# Designing a minibinder for a Knr4/Smi1-like domain

A tryptophan on a β-strand marks the binding site on the target, a Knr4/Smi1-like domain-containing protein from Streptomycetaceae. Beside it lie a phenylalanine and two proline-bearing loops.

Target sequence: MDWRELILGLLPEAELAGPADGADLAGVERVLGQPLPGDLASLLRVCDGVAGRHGTDVVWSARRIARENAELRGTPEFASLYMPFEPLMFFGDNGGGDLFGVVRVPERSDVFVWDHESDGRSWAAGGLEDYLRRALPAAGDWYRY

Starting sequence of the 71-residue binder: MSSRRRYNINFPLDDGEPVRFEIDVTDDGIDVVIRTLDGRELGRVGTAPDPDFPPLNLFAFVFEQARLLRR

In silico complex, binder last:
């Protein structure tokens, strides 16, 4: 998969960061205790973050993935408010507080969106490529039913 | 009663039709109702109370229930 060609073809103004450091990639798995999906790791080796329309962080950097997921999972006050976050590894957002995560328990390629206002978890895409094809060209809440 | 917790997971069936898993956790047990988005009930599963719910494998449960729904 040529990730740069795919991303820029879907949204020419997308901003792609430089390649992720191998230590940052390994750090995600070490910090979270879950493997990175192979396609997400492959994308991050090409670009460590993708900003889409209006600067929305369609794909986070490896360091941000580790930090944001660890923070959500490790905040004790959230245990009484939300379903567990551990089944999803969040890797991107909609710019408004909703987060996109790939399913890690069980290990699947499916991408779900967390609706931060309702705590709802909704299937958004069948995998990373499908997610990019939906999210990058969209001008609104493409993932809502 | 303030002990009720509701969780919603939306997931497409094998034919692509999106459904909502409405999961109610109360002192009396766990009720899962599976509905189409227009409100038609497709199935229902109830289980005994589980003080550790929702479990970390909740998505595995949802995926299995979606697979078992007849089309």

The binder's first strand pairs with the target's Arg121–Trp123 strand through backbone hydrogen bonds, while its helix rests near target Phe112 and Pro106. All structures and outcomes here come from computation, and no affinity is measured. Each variant is compared with the parent sequence, the best design up to that point. Edits are always to the binder, and site residues numbered 79 and above belong to the target.

1. F11S is predicted to boost binding. In the binder's first strand, Phe11 touches target Phe112 and Trp123, whereas serine keeps only Phe112. Elsewhere, binder Leu56 gains a contact with Pro87 and Phe59 gains one with Met83, so removing the ring may let the binder settle more closely. This variant becomes the parent sequence.

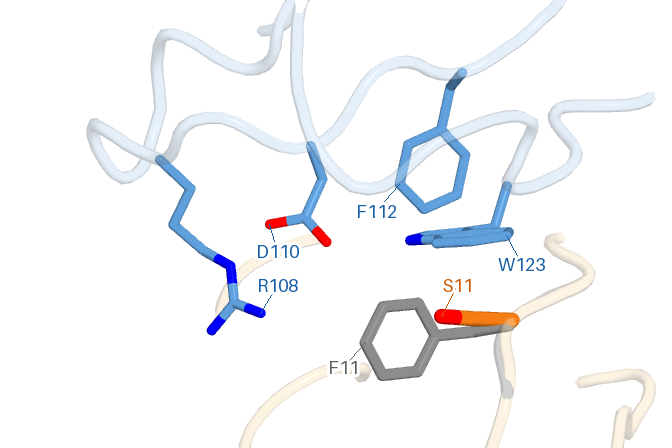
F11S near target Phe112 and Trp123, with the old side chain in gray, the new one in orange and target residues in blue. Only one of the repeated predictions is pictured each time, with dashes for its possible hydrogen bonds; the text goes by what most predictions agree on, which may be fewer bonds.

2. With L56F+F63L, predicted affinity decreases sharply. At binder loop position 56, phenylalanine keeps target Pro84 and Pro87 but loses Glu86. In the helix, Leu63 retains Pro106, Arg108 and Phe112 but no longer reaches Val103. Both edits preserve hydrophobicity, which suggests that shape matters, though either could be responsible. Neither is kept.

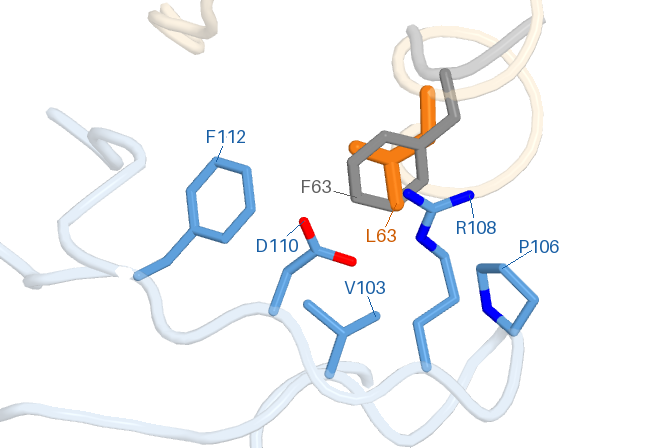
F63L with target Val103, Pro106, Arg108 and Phe112.

3. M1L+S2Q+F59K is computed to be strongly unfavorable and is dropped. The model cannot place this variant on the target with confidence. Binder Met1 and Ser2 have no stable contacts to lose, but the helix residue Phe59 lies against target Met83, Pro87, Leu88, Phe112 and Arg121. A charged lysine in that largely nonpolar patch is the likeliest cause.

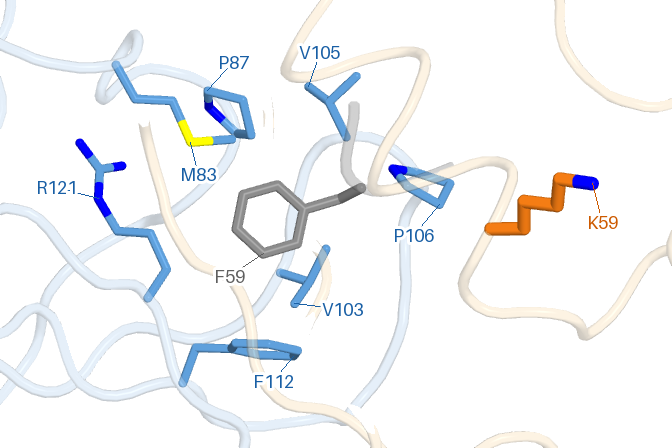
F59K laid onto the earlier design's pose, near target Met83, Pro87, Phe112 and Arg121.

4. S11Q+F59E is predicted to diminish binding greatly, and again no reliable binding mode emerges. Glutamine lengthens the binder's side chain next to target Phe112, while glutamate puts a negative charge in place of the Phe59 ring. The patch probably suits neither sign of charge, although Gln11 may contribute. The parent sequence stands.

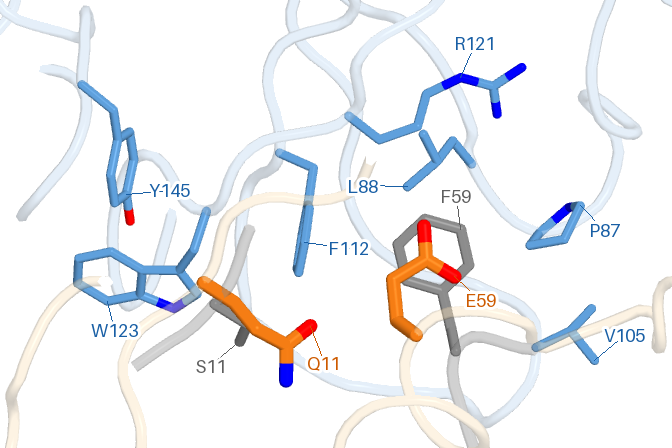
F59E and S11Q with target Pro87, Leu88, Phe112 and Trp123.

5. For L37T+A60V+F63V, predicted affinity decreases steeply. Binder loop residue 37 loses target Tyr145, while Val60 in the helix adds Val105 to its Pro106 contact. Val63 keeps only Arg108, giving up Val103, Pro106 and Phe112. Binder Phe59 also loses Arg121, and Arg67 comes near the similarly charged Arg108. Lost packing at 63 plausibly accounts for much of the decline, and the edits are discarded.

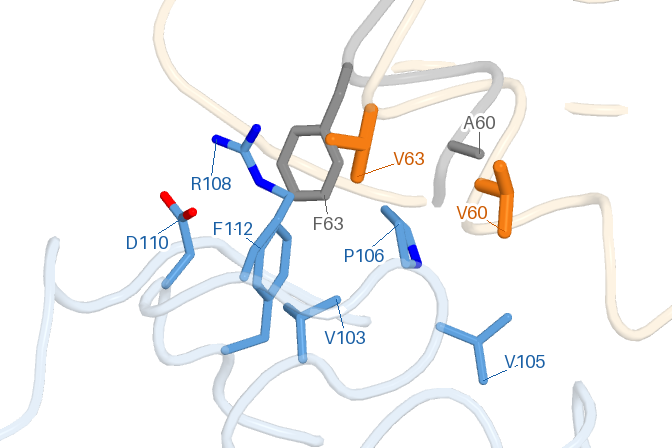
F63V and A60V near target Val103, Val105, Pro106 and Arg108.

6. R5K+N10D+P18M is computed to be favorable. In the binder's first strand, Lys5 forms a hydrogen bond to the backbone of target Ala79, where arginine has no lasting contact. Asp10 loses Tyr145 but preserves the backbone pairing with Arg121 and Trp123 and the hydrogen bond to Ser122. In the second strand, the longer, flexible Met18 reaches Trp123 as well as Tyr145. Their separate contributions are unknown, and all three enter the parent sequence.

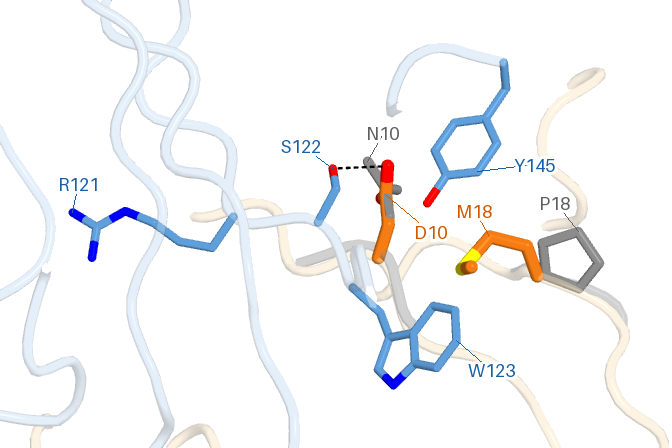
N10D and P18M with target Arg121, Ser122, Trp123 and Tyr145.

7. L56V+A60M+F63V is predicted to diminish binding severely. The shorter Val56 holds target Pro87 but loses Pro84 and Glu86. On the binder's helix, Met60 only grazes Val105 and Pro106, and Val63 scarcely reaches Arg108. Packing thins against both target loops, and the extra length at 60 apparently cannot compensate. None of the edits is retained.

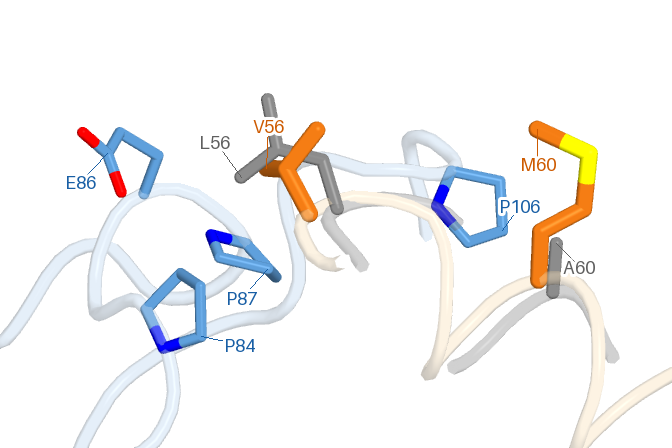
L56V and A60M with target Pro84, Glu86, Pro87 and Pro106.

8. L37F+A60K leaves predicted affinity about the same. Binder Phe37 contacts target Tyr145 as leucine does, and Lys60 touches Pro106 as alanine does. Both positions seem to have spare room, perhaps allowing the lysine's charge to stay in water. The parent sequence is unchanged.

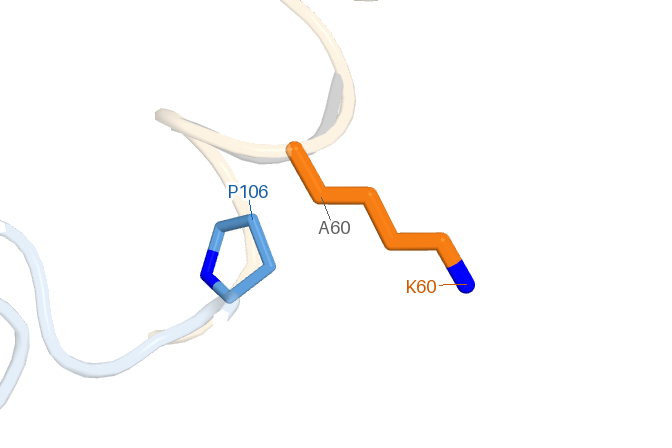
A60K beside target Pro106.

9. D10N+L37F+F59Q is computed to be highly unfavorable. Binder Asn10 makes the same strand contacts as aspartate, and Phe37 still meets target Tyr145. Gln59, however, keeps only Phe112 and loses Pro87, Leu88 and Arg121. This points to position 59, where even an uncharged polar group seems a poor substitute for the ring. The variant is set aside.

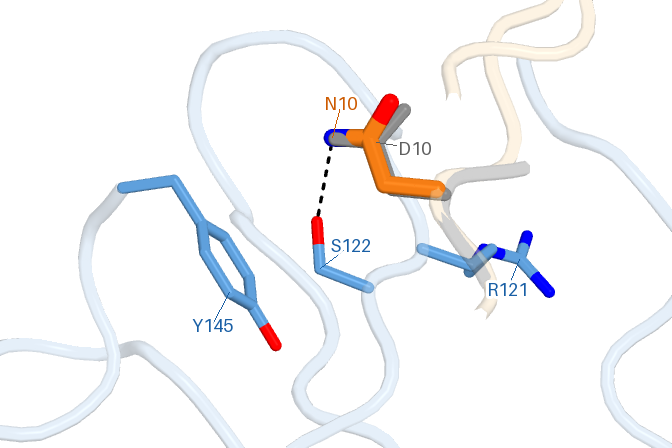
D10N near target Arg121, Ser122 and Tyr145.

10. S11A+R70K has little effect on predicted affinity and is not adopted. Binder Ser11 now only brushes target Phe112 and Trp123, and alanine brushes just Trp123, so the hydroxyl appears dispensable. Loop position 70 has no persistent contact with either side chain. Binder Lys5 shifts its hydrogen bond from Ala79 to Ser80, and Pro54 meets Met83 and Pro84 as Pro55 leaves Pro84.

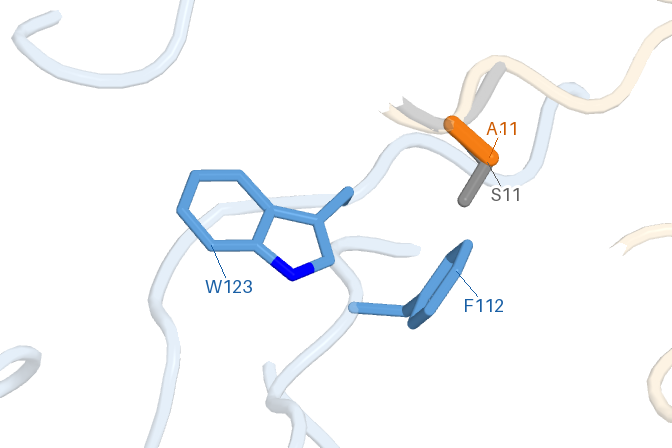
S11A with target Phe112 and Trp123.

11. With F59R, predicted affinity decreases drastically, and the binder has no dependable modelled position. This single edit shows the importance of the ring that sits against target Pro87, Leu88, Phe112 and Arg121. Arginine is large and has a flat end, but burying its charge among nonpolar groups and beside another arginine is probably costly. Phe59 stays.

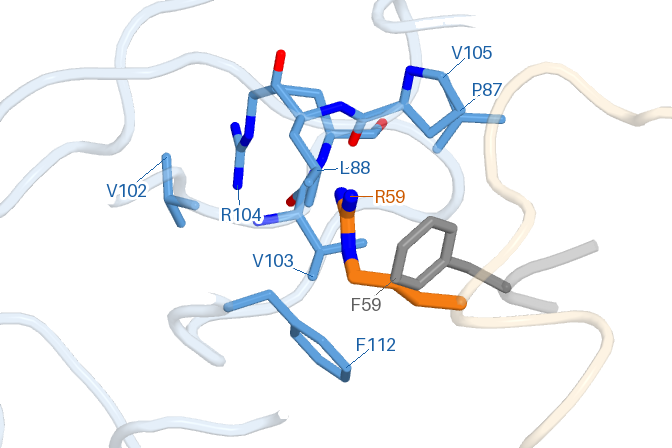
F59R laid onto the earlier design's pose, near target Pro87, Leu88, Val103 and Phe112.

12. I9W is predicted to diminish binding substantially. In the binder's first strand, isoleucine touches target Met83, and tryptophan adds Phe112 and Arg121. Binder Phe59 then trades Arg121 for Val103, while the Lys5–Ala79 and Asp10–Ser122 hydrogen bonds disappear. The bulky ring seems to gain its contacts by displacing its neighbors. Ile9 is retained.

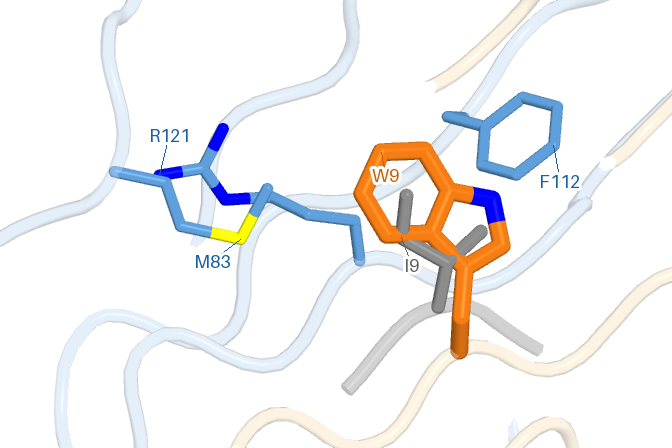
I9W with target Met83, Phe112 and Arg121.

13. N8Q is computed to be roughly neutral. Binder residue 8 bonds to target Arg121 through its backbone, which glutamine can do as well as asparagine. The shifts around binder Lys5, Pro54 and Pro55 seen in variant 10 recur, suggesting that these contacts exchange easily. The edit is not carried forward.

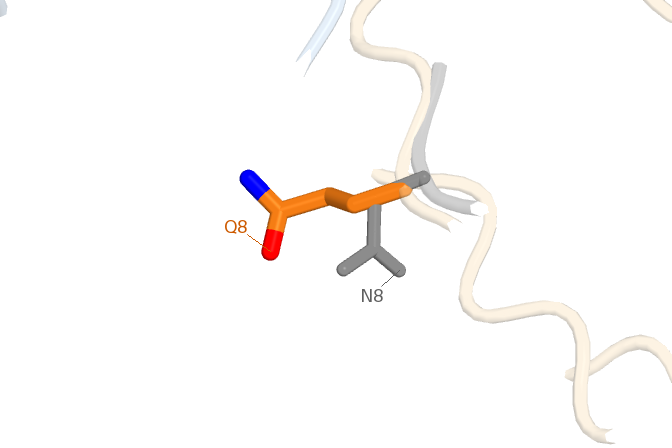
N8Q, with no target residue close enough to be drawn.

14. F63H is computed to be unfavorable. Histidine on the binder's helix keeps contact with target Arg108 and adds a hydrogen bond to it, but loses Val103, Pro106 and Phe112. One polar bond from a smaller ring apparently cannot replace that nonpolar packing. The parent sequence keeps Phe63.

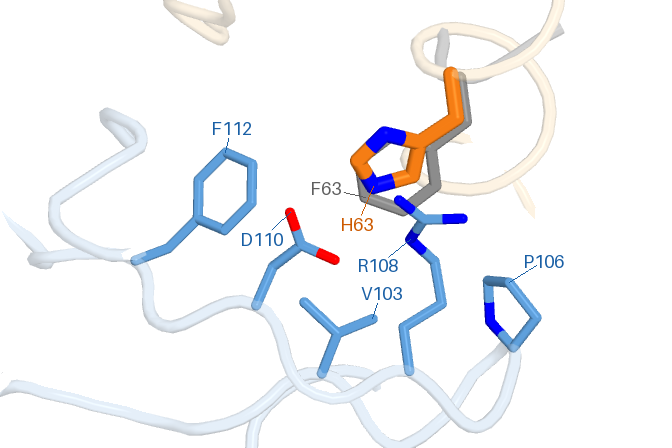
F63H near target Val103, Pro106, Arg108 and Phe112.

15. With V25R+P55D, predicted affinity increases. Position 25, in the binder's second strand, has no stable target contact before or after, and loop residue Asp55 touches target Pro84 just as proline does. The contacts do not explain the gain or show which edit supplies it. Both join the parent sequence.

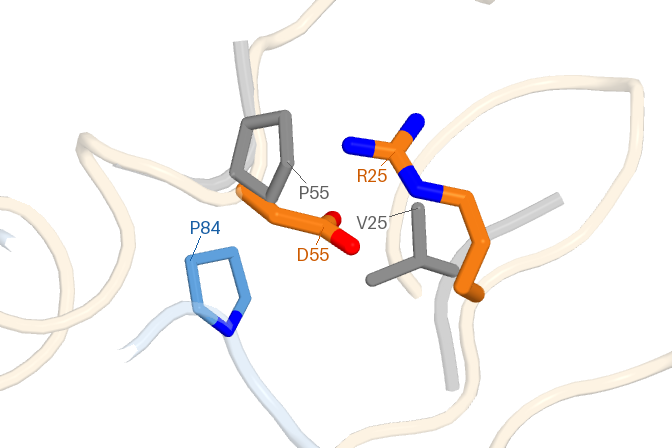
P55D and V25R, with target Pro84.

16. I9T+N57D+F59A is predicted to diminish binding heavily, leaving no trustworthy model of the complex. Threonine makes the binder side chain facing target Met83 smaller and more polar, and aspartate adds charge at a loop position that only skims Val105. Ala59 removes the ring over Pro87, Leu88 and Phe112, probably the largest loss of the three. The edits are dropped.

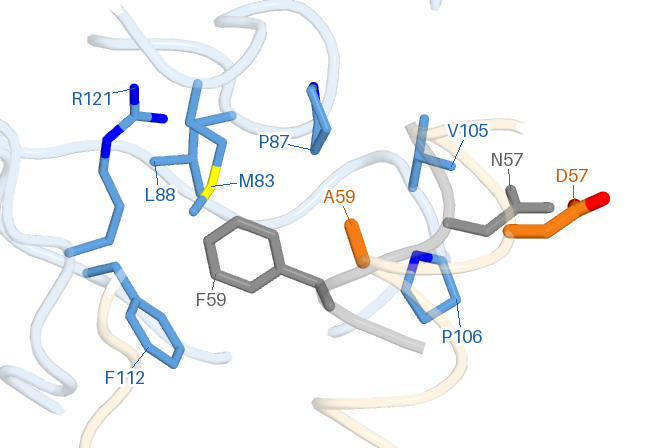
F59A and N57D laid onto the earlier design's pose, near target Pro87, Leu88, Val105 and Phe112.

17. For I9L+F63K, predicted affinity decreases markedly. Binder Leu9 contacts target Phe112 instead of Met83, and Ser11 also meets Phe112. Lys63 gives up all of phenylalanine's packing and places a positive charge near Arg108. Lost packing and repulsion are a plausible explanation, though Leu9 may add to the cost. The parent sequence remains in place.

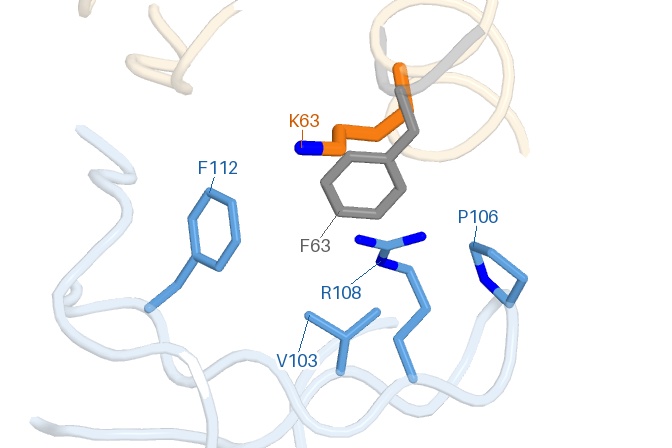
F63K with target Val103, Pro106, Arg108 and Phe112.

18. E41V makes no appreciable difference to predicted affinity. This binder loop position has no sustained target contact as glutamate or valine, so removing its charge likely matters little to the interface. The edit is not kept.

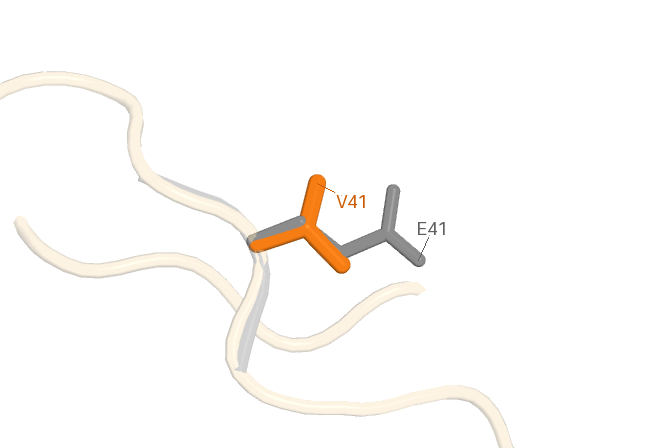
E41V, with no target residue near enough to be drawn.

The best design overall is variant 15, which carries R5K+N10D+F11S+P18M+V25R+P55D relative to the start. Its predicted binding is far better than the starting design's, and its interface is modelled with confidence.

Final sequence: MSSRKRYNIDSPLDDGEMVRFEIDRTDDGIDVVIRTLDGRELGRVGTAPDPDFPDLNLFAFVFEQARLLRR

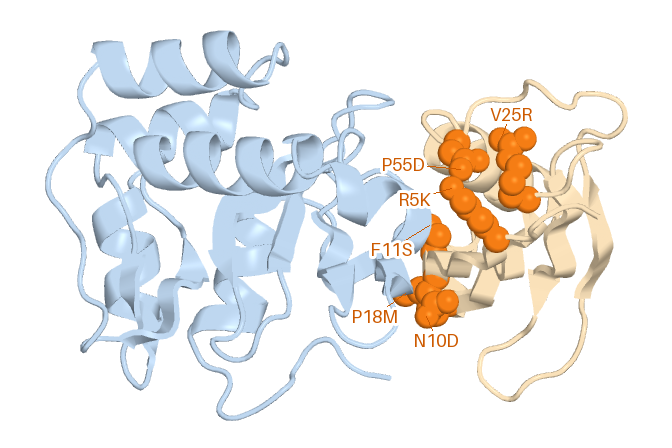
The final complex, with the target in pale blue, the binder in pale orange and side chains that differ from the start as orange spheres.

Above all, the predictions favor two phenylalanines on the binder's helix: Phe59 against target Pro87, Leu88, Phe112 and Arg121, and Phe63 against Val103, Pro106, Arg108 and Phe112. Every variant that replaces either fares worse, and those with a charge or alanine at 59 have no reliable pose. Leu56 covers Pro84, Glu86 and Pro87, although it is only ever edited together with Phe63.

Along the strand, the predictions favor backbone pairing from binder positions 8 and 10 to target Arg121 and Trp123, with Asp10 bonding to Ser122. They prefer isoleucine at 9 against Met83, a small serine or alanine at 11, and nonpolar cover for Trp123 and Tyr145 from Pro12, Met18 and Leu37. Lys5, Asp10, Met18, Arg25 and Asp55 are supported only in combination, while positions 8, 37, 41, 60 and 70 tolerate some change. The computed results argue against polar or smaller side chains at 59 and 63, positive charge beside Arg108, and bulky rings at 9 or 11, even when those rings make more contacts themselves.